Designing a minibinder against a DUF1653 domain-containing protein

The target is a DUF1653 domain-containing protein from Pseudomonadota.

Target sequence: MFGQTDESGQGPRHAFEYAWQIDEKFHCGLGYLETGIYEHFKSKPDDKKQYEVFGVVQNEREVLVIYRPLYGTRPMMIRPLSMFLEEVNKPDIGYKGPRFYLVSEN

Starting binder sequence: SMETILLKILIKFVAKSVSKGSLNPTLVFKKIRKAFKKFVKEVEKHLSPKDQKILKDAEKDAEQLLNLLEKYFAEKAAQ

A model of the two together, with the target as the first chain:
């Protein structure tokens, strides 16, 4: 009987939103990095290198970025925040800027 | 997507558990997996069979993420 409105709009978002109410203090804890779609500086129109960033985890010593590519086998990945945010300088291709840049917030 | 939402929730479970300082990573992640599995079973009860399949596929990615994080924190604890 539970889920009697499954077909009428009680889909996965509703179930997740209900469970999310349990731990509201972690909704506000991720001010280090915008979540969303990032693009690697080597990305090309015919060979996009884009990644989804889901968030970070932090302990006393480090902040880890959780992400995965939107291409290939799409493995889950982690990287220290400082390495994710690092600037690169590649004069040979005329690029100076972030290794990953935000293209779409979620 | 259901996968994105599930992964964000898992990240919050992990962040809550590891923010308390360095404890035994094996024990910490055992508790995280138990809590997450319980959460997923509860969510599953509200889903159509089609969406249950999507949830099950997303759980595979969640387990991959848990394995990566546990390995990382275990290596840091050994240093």
């Amino acid at each position: 009987m539970f889920g009697q409105t499954d077909e009428s709009g009680q889909g996965p978002r509703h179930a997740f939103e209900y469970a999310w109410q349990i731990d509201e203090k972690f909704h506000c804890g991720l001010g280090y990095l915008e979540t969303g779609i990032y693009e690697h500086f080597k990305s090309k129109p015919d060979d996009k290198k884009q990644y989804e960033v889901f968030g970070v985890v932090q302990n006393e010593r480090e902040v880890l970025v959780i992400y995965r590519p939107l291409y290939g086998t799409r493995p889950m990945m982690i990287r220290p925040l400082s390495m994710f945010l690092e600037e690169v300088n590649k004069p040979d291709i005329g690029y100076k800027g972030p290794r990953f840049y935000l293209v779409s917030e979620n | 997507s259901m996968e994105t939402i599930l992964l964000k929730i898992l990240i919050k479970f992990v962040a809550k558990s590891v923010s308390k300082g360095s404890l035994n990573p094996t024990l910490v992640f055992k508790k995280i997996r138990k809590a997450f599995k319980k959460f997923v079973k509860e969510v599953e009860k509200h889903l159509s069979p089609k969406d249950q399949k999507i949830l099950k596929d997303a759980e595979k990615d969640a387990e991959q993420l848990l394995n990566l994080l546990e390995k990382y924190f275990a290596e840091k604890a050994a240093q």

All structures and effects on binding here are computed by a prediction model, not measured.

What happens when the binder takes glutamate in place of Thr4, leucine in place of Val43 and valine in place of Leu68? Thr4 hydrogen-bonds to the target's Glu52 and rests on its Phe54, Val43 grazes target Ala15, and Leu68 lies against target Met76 and Met77. This variant is expected to hurt badly. It yields no reliable bound structure, though repulsion between the new glutamate and target Glu52 is one possible cause.

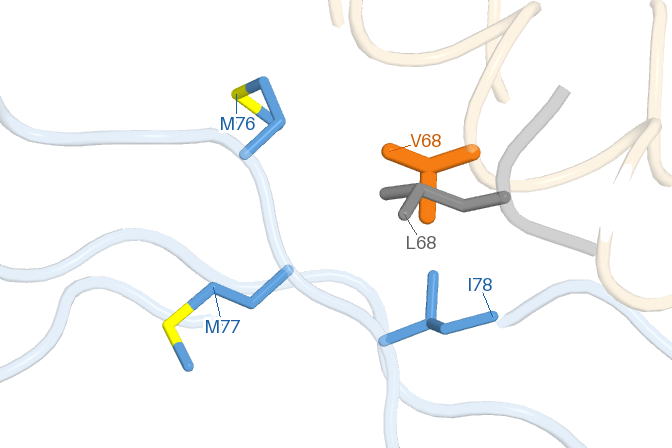
Valine (orange) in place of Leu68 (gray), with target Met76, Met77 and Ile78 (blue). Here and below, any dashes link polar atoms that lie close in one sampled model; only those that persist from model to model count as bonds in the text.

How about tyrosine in place of Glu3, methionine in place of Ile11 and threonine in place of Lys12? Glu3 forms a salt bridge with target Arg68, Ile11 sits on target Phe54 and Ile66, and Lys12 meets target Phe26. Little change is expected, so the starting design remains the running best. The tyrosine hydrogen-bonds to target Arg68 and the methionine contacts target Val57 and Ile66, perhaps replacing what is lost.

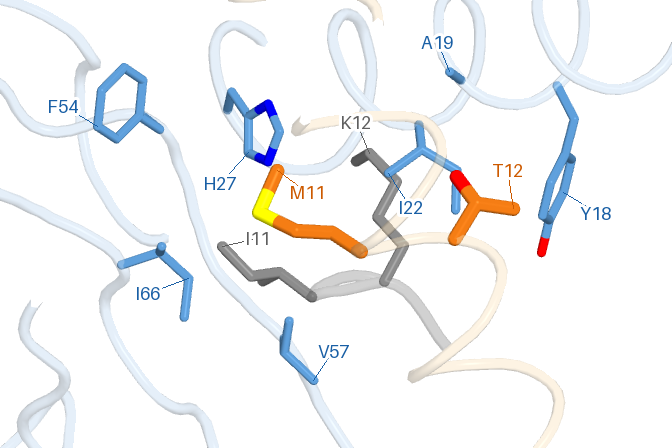
Methionine in place of Ile11 and threonine in place of Lys12, with target Tyr18, Ile22, Phe54, Val57 and Ile66.

What comes of isoleucine in place of Glu3, leucine in place of Ile5 and aspartate in place of Ala15? Glu3 pairs with target Arg68, Ile5 leans on target Phe16, and the binder's Ala15 brushes target Phe26, Val57 and Gln58. The swaps are expected to be neutral and are not kept. The salt bridge and the Phe16 contact disappear, while the aspartate hydrogen-bonds to the backbone of target Gln58, which may compensate.

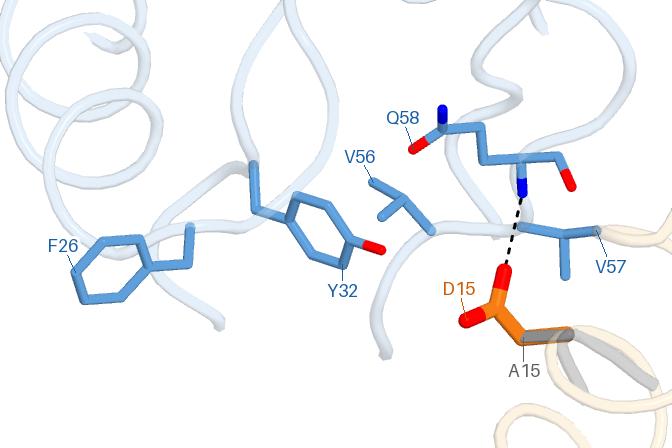
Aspartate in place of Ala15, with target Phe26, Val57 and Gln58.

What about phenylalanine in place of Thr4, methionine in place of Leu55 and arginine in place of Gln64? Thr4 contacts target Glu52 and Phe54, and Leu55 has no lasting target contact. Gln64 lies against target Pro75 and Met76, hydrogen-bonding to the latter's backbone. The combination is expected to hurt severely, and no dependable complex emerges. Replacing two hydrogen-bonding residues with larger ones may be responsible.

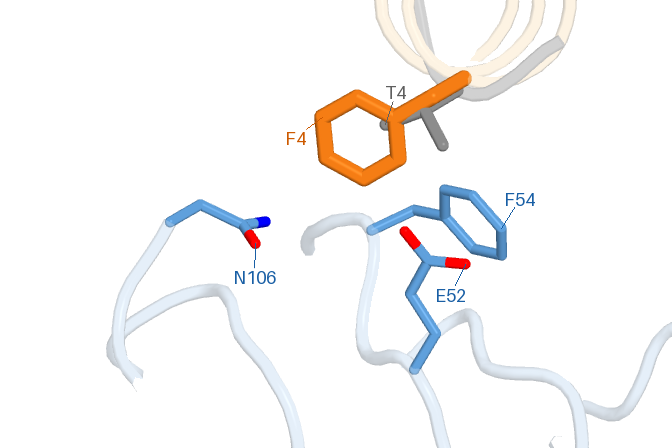
Phenylalanine in place of Thr4, with target Glu52, Phe54 and Asn106.

What does valine in place of Leu68 do alone? The leucine covers the target's Met76 and Met77. This swap is expected to hurt. The binder shifts and the valine meets target Ile78 instead, suggesting that the shorter side chain cannot reach the methionines and that, in this sequence, the new contact does not make up for them.

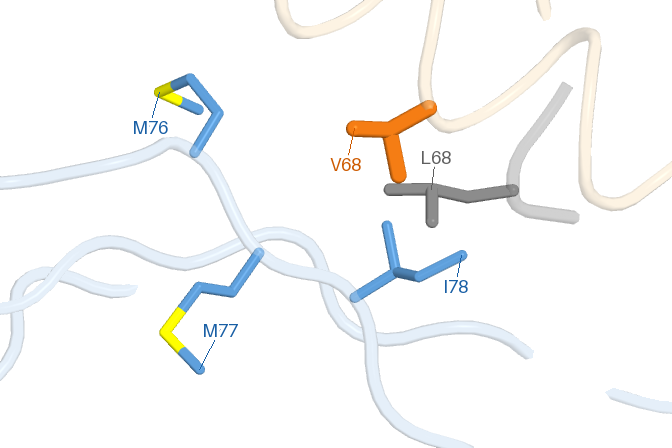
Valine in place of Leu68, with target Met76, Met77 and Ile78.

How does the binder fare with valine in place of Leu55, arginine in place of Gln64 and arginine in place of Lys76? Leu55 is off the interface, Gln64 holds target Pro75 and Met76, and Lys76 just reaches target Glu62. No real difference is expected, and the running best stands. Arg64 loses the glutamine's contacts. Arg76 forms a salt bridge with target Glu62 and a backbone hydrogen bond to target Arg61, but sits near that residue's positive charge, so gains and losses may cancel.

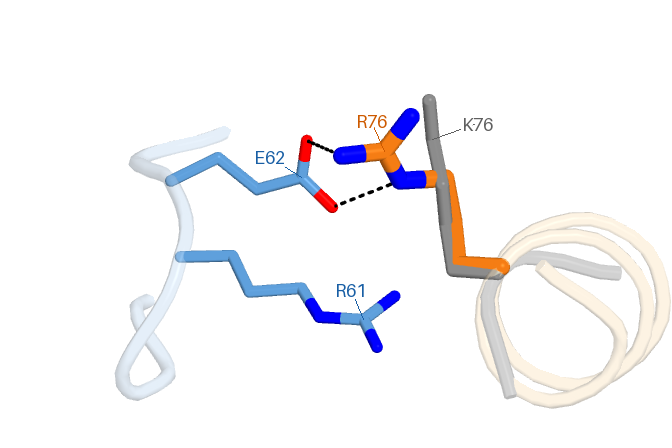
Arginine in place of Lys76, with target Arg61 and Glu62.

What follows from alanine in place of Gly21, leucine in place of Val43 and valine in place of Leu68? Gly21 grazes target Glu60, Val43 grazes target Ala15, and Leu68 rests on target Met76 and Met77. This variant is expected to help greatly and becomes the running best, carrying all three swaps forward. Val68 meets target Ile78, while Ala21 and Leu43 make no regular target contact. The binder repositions: Lys8 pairs with target Glu52, Ile11 reaches target Met76 and Val18 reaches target Val57, while Glu3 loses its salt bridge. Since the valine alone is unfavorable, context matters. Alanine may steady the first helix, but no variant isolates it.

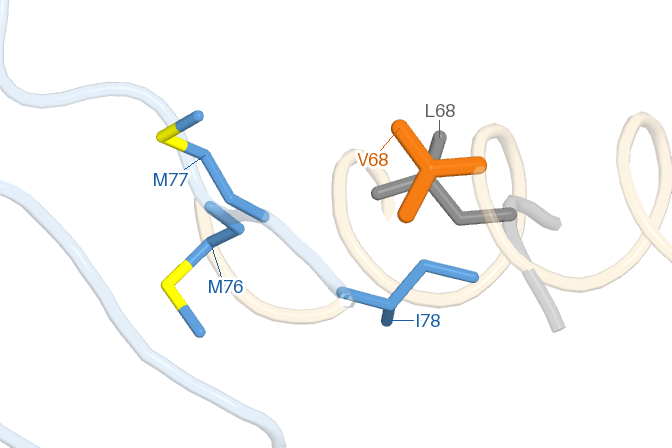
Valine in place of Leu68, beside target Met76, Met77 and Ile78.

What is the effect of proline in place of Leu69? This leucine, in the third helix, presses against target Val57 and Ile78. The swap is expected to hurt badly, leaving no trustworthy bound structure. Proline lacks the backbone hydrogen that a helix needs, so it probably distorts a main binding element.

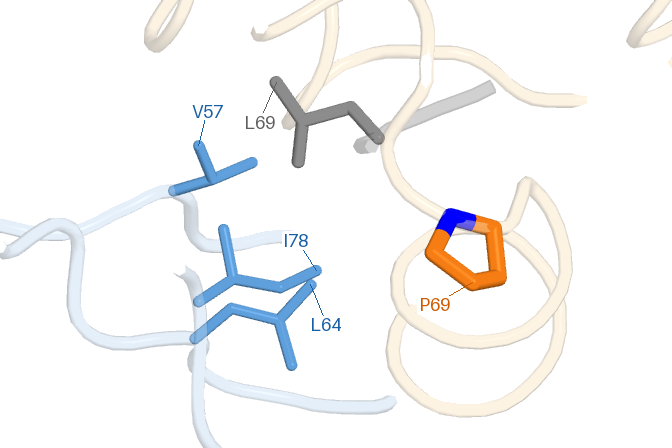
Proline in place of Leu69, laid onto the earlier design's pose, with target Val57, Leu64 and Ile78.

How about glycine in place of Ala21, asparagine in place of His46 and tyrosine in place of Phe73? Of these, only Phe73 consistently touches the target, at its Leu64. The variant is expected to hurt. The tyrosine makes only glancing contacts, and the binder shifts, with Glu3 regaining its salt bridge and Lys8 losing its own. That partial reversal fits a role for Ala21, although the added hydroxyl may also suit the hydrophobic patch poorly.

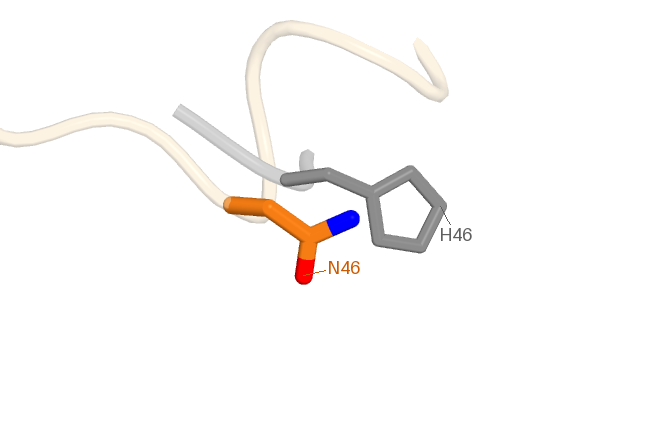
Asparagine in place of His46, with the old binder laid onto the new pose and no target residue close enough to draw.

What happens with lysine in place of Leu23, lysine in place of Gln64 and isoleucine in place of Tyr72? Leu23 skims target Asn59 and Arg61, and Gln64 holds target Pro75 and Met76. Tyr72 hydrogen-bonds to target Glu62 and covers its Leu64 and Ile78. These swaps are expected to hurt greatly, and the binder cannot be placed reliably. Losing the tyrosine's ring and hydroxyl is a plausible cause, though the lysines may contribute.

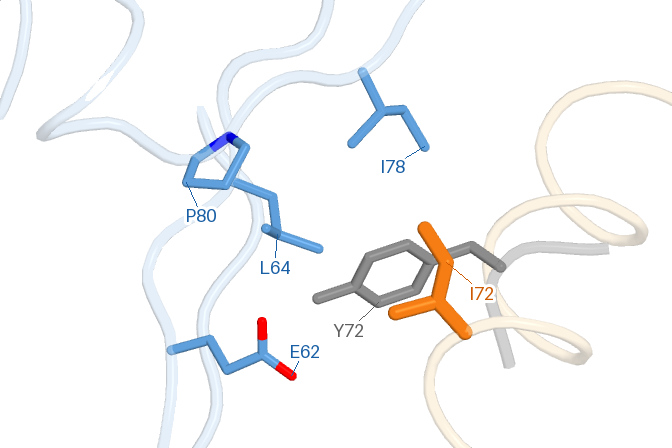
Isoleucine in place of Tyr72, with target Glu62, Leu64, Ile78 and Pro80.

What about aspartate in place of Lys12, arginine in place of His46 and phenylalanine in place of Asp61? Lys12 now rests on target Trp20, His46 is off the interface, and Asp61 forms a salt bridge with target Arg68. Binding is expected to stay about level, and the swaps are dropped. Asp12 hydrogen-bonds to target Trp20 and Phe61 lies on target Arg74 and Met76, possibly offsetting the salt bridges lost at binder positions 8 and 61.

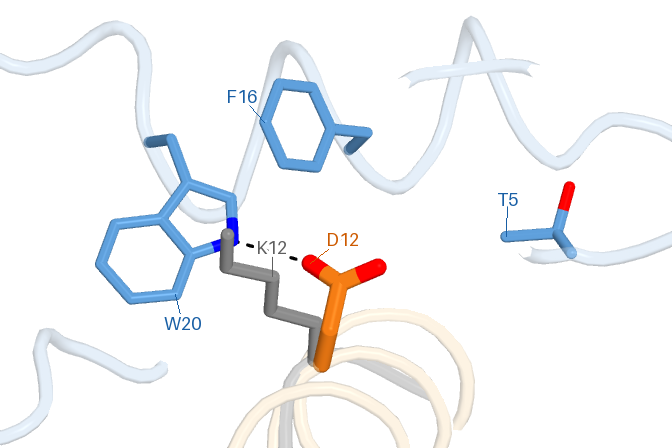
Aspartate in place of Lys12, with the old binder laid onto the new pose, near target Thr5, Phe16 and Trp20.

What comes of threonine in place of Leu7, valine in place of Lys8 and tyrosine in place of Leu69? Leu7 and Lys8 share target Phe54, Lys8 also engages target Trp20 and Glu52, and Leu69 meets target Val57 and Ile78. The variant is expected to hurt severely. The tyrosine adds contacts with target Leu64 and Ile66, but the two shorter residues largely let go of the target. Both the weakened first helix and crowding by the ring could matter.

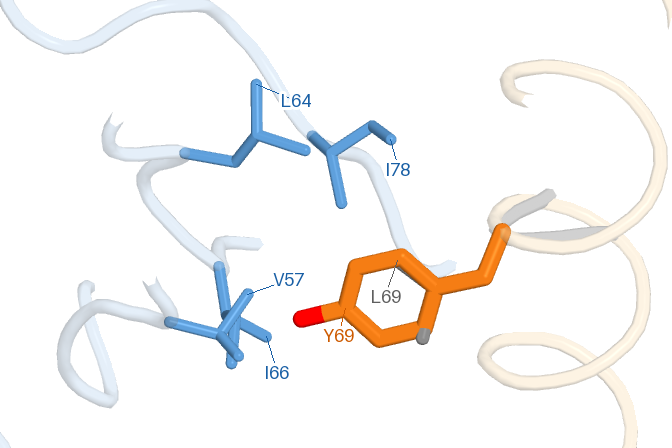
Tyrosine in place of Leu69, with the old binder laid onto the new pose, near target Val57, Leu64, Ile66 and Ile78.

How does a variant fare with isoleucine in place of Leu47, valine in place of Leu69 and phenylalanine in place of Tyr72? Leu47, in a loop, has no regular target partner, Leu69 spans target Val57 and Ile78, and Tyr72 hydrogen-bonds to target Glu62. This set is expected to hurt. The valine keeps only target Ile78, and the phenylalanine retains the ring's packing without its hydrogen bond. Either loss may explain the result.

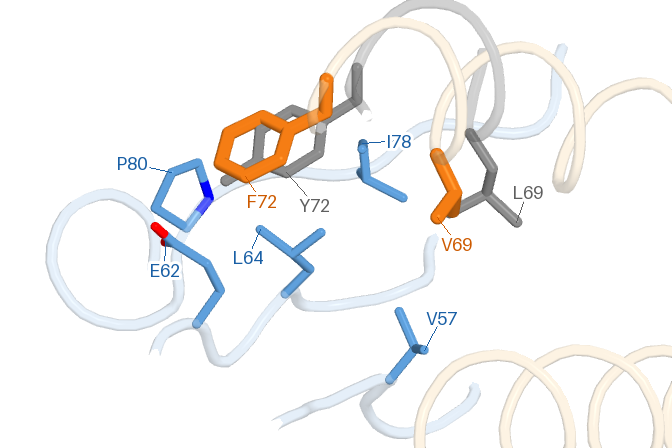
Phenylalanine in place of Tyr72 and valine in place of Leu69, with target Val57, Glu62, Leu64, Ile78 and Pro80.

What does isoleucine in place of Val14 do? In the running best, this first-helix valine has no persistent target contact. The swap is expected to make little difference and is not kept. The isoleucine also stays off the target, which may be why it is tolerated, although the binder moves and Leu69 leaves target Val57.

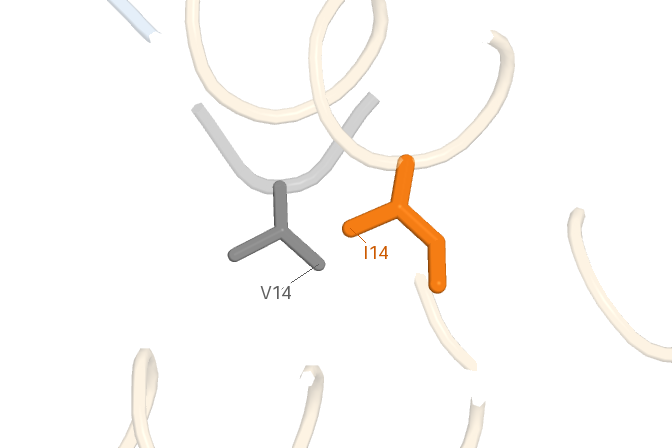
Isoleucine in place of Val14, with no target residue close enough to draw.

And phenylalanine in place of Leu7? The leucine sits against the target's Phe54. This swap is expected to hurt badly. The ring touches target Phe54, Arg68 and Met76, but the binder shifts, separating Lys8 from target Glu52 and Phe54, and Ile11 from target Met76. The larger residue seems to gain contacts at its neighbors' expense.

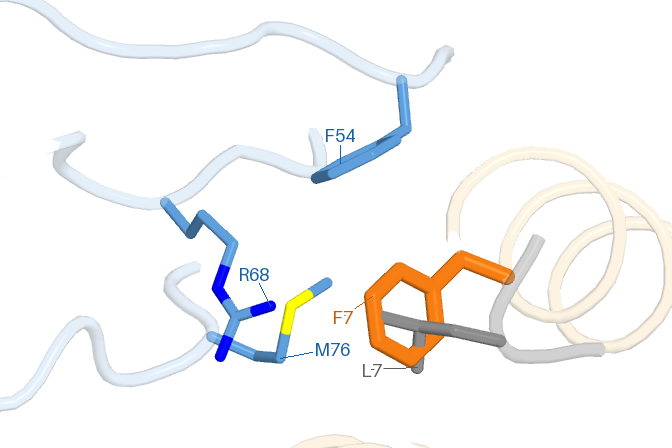
Phenylalanine in place of Leu7, with target Phe54, Arg68 and Met76.

What is the effect of aspartate in place of Glu70? This third-helix glutamate makes no lasting contact with the target. The swap is expected to help and joins the running best. The aspartate also stays off the interface, while the binder shifts and Ile9 leaves target Phe16. The contacts do not explain the gain.

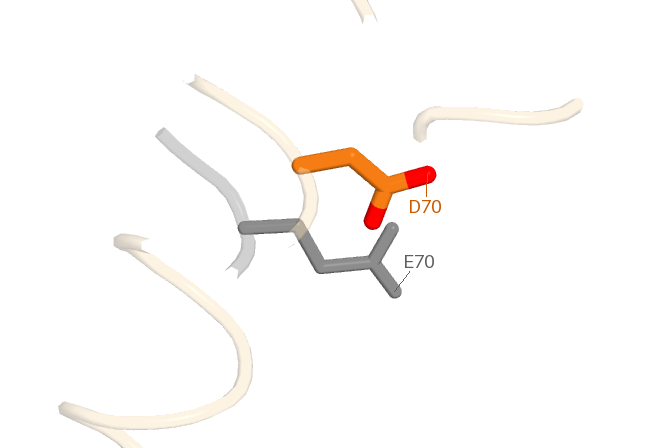
Aspartate in place of Glu70, with no target residue close enough to draw.

What follows from tyrosine in place of Phe13, phenylalanine in place of Val18 and tyrosine in place of Leu69? Phe13 is off the interface, Val18 touches target Val57, and Leu69 touches target Val57 and Ile78. The variant is expected to hurt greatly. Tyr69 adds target Leu64, but Phe18 only brushes target Asn59, and Ser19 loses its hydrogen bond to the backbone of target Gln58. The space around target Val57 may be too tight for the added rings.

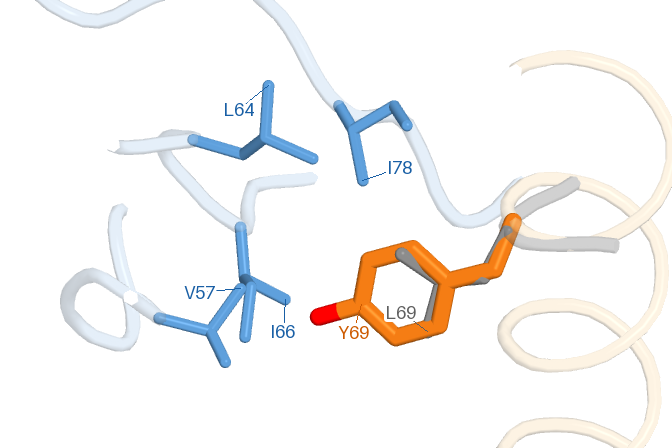
Tyrosine in place of Leu69, with target Val57, Leu64, Ile66 and Ile78.

How about leucine in place of Phe13? The phenylalanine has no consistent partner on the target. The swap is expected to hurt severely. The leucine has no partner either, yet the binder moves, and Ile11, Ser19 and Leu69 lose target Met76, Gln58 and Val57, respectively. Phe13 may support the binder's own fold and so position the interface indirectly.

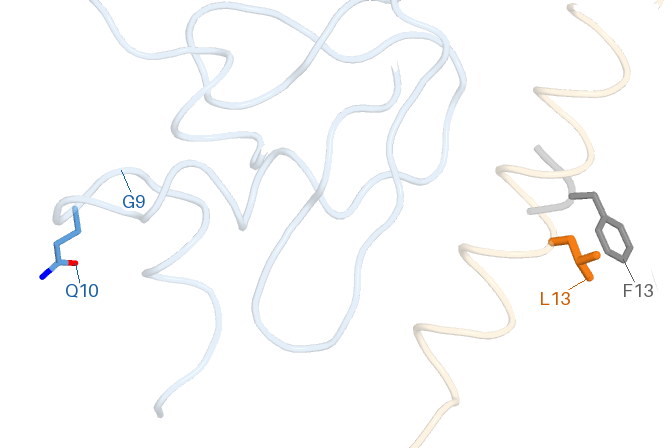
Leucine in place of Phe13, with target Gly9 and Gln10.

What happens with valine in place of Lys12, glycine in place of Ser22 and threonine in place of Phe39? None of these steadily touches the target in the running best. The expected effect is neutral, and the swaps are not adopted. Val12 meets target Ile22 and Phe26, and the backbone of Gly22 hydrogen-bonds to target Asn59. A cost to the binder's helices might offset these gains.

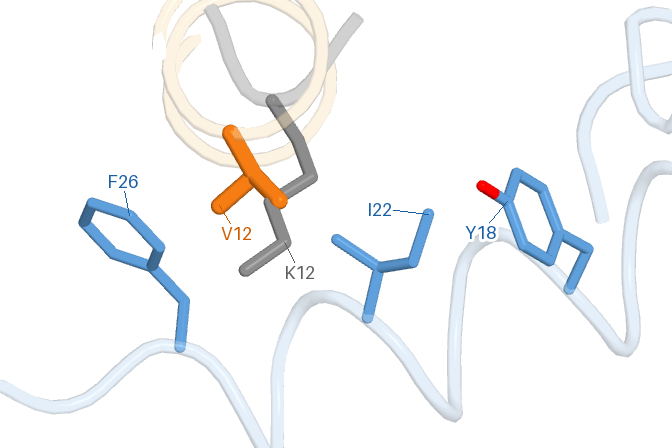
Valine in place of Lys12, with target Tyr18, Ile22 and Phe26.

The best design overall has alanine in place of Gly21, leucine in place of Val43, valine in place of Leu68 and aspartate in place of Glu70. It is predicted to bind far better than the start, with a confidently modelled interface.

Final binder sequence: SMETILLKILIKFVAKSVSKASLNPTLVFKKIRKAFKKFVKELEKHLSPKDQKILKDAEKDAEQLLNVLDKYFAEKAAQ

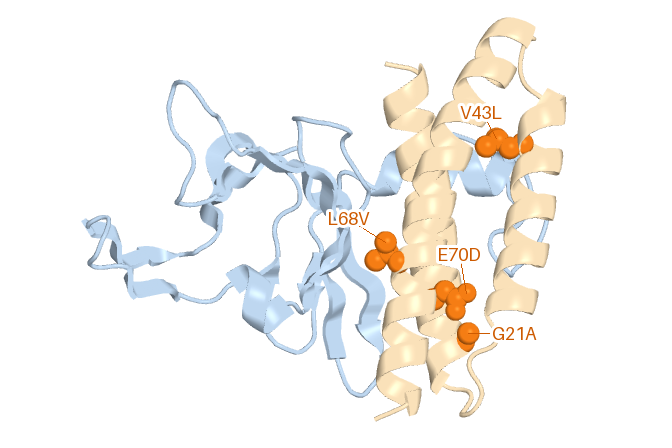
The final complex, with the target pale blue, the binder pale orange and the side chains that differ from the start as orange spheres.

What does this target want from a binder? The predictions favor two helices covering its hydrophobic strand residues Phe54, Val57, Leu64, Ile66 and Ile78, along with its loop residue Met76. Aliphatic side chains do most of this work: the binder's Leu7, Ile11 and Val18 on the first helix, and Leu65, Val68 and Leu69 on the third, with Val68 favored only alongside Ala21 and Leu43. Aromatic rings fit at binder positions 72 and 73, where Tyr72 also hydrogen-bonds to target Glu62.

Around that patch, the binder's Lys8, Asp61 and Lys76 pair with the target's Glu52, Arg68 and Glu62, while Ser19 and Gln64 hydrogen-bond to the target's backbone. Asp61 and Gln64 appear replaceable when other contacts compensate.

The predictions disfavor phenylalanine at binder position 7 and proline at 69, and variants that include tyrosine or valine at 69, or that remove Thr4 or Tyr72, also fare poorly. They favor keeping Phe13 and Asp70, although neither steadily touches the target, so contacts alone are an incomplete guide.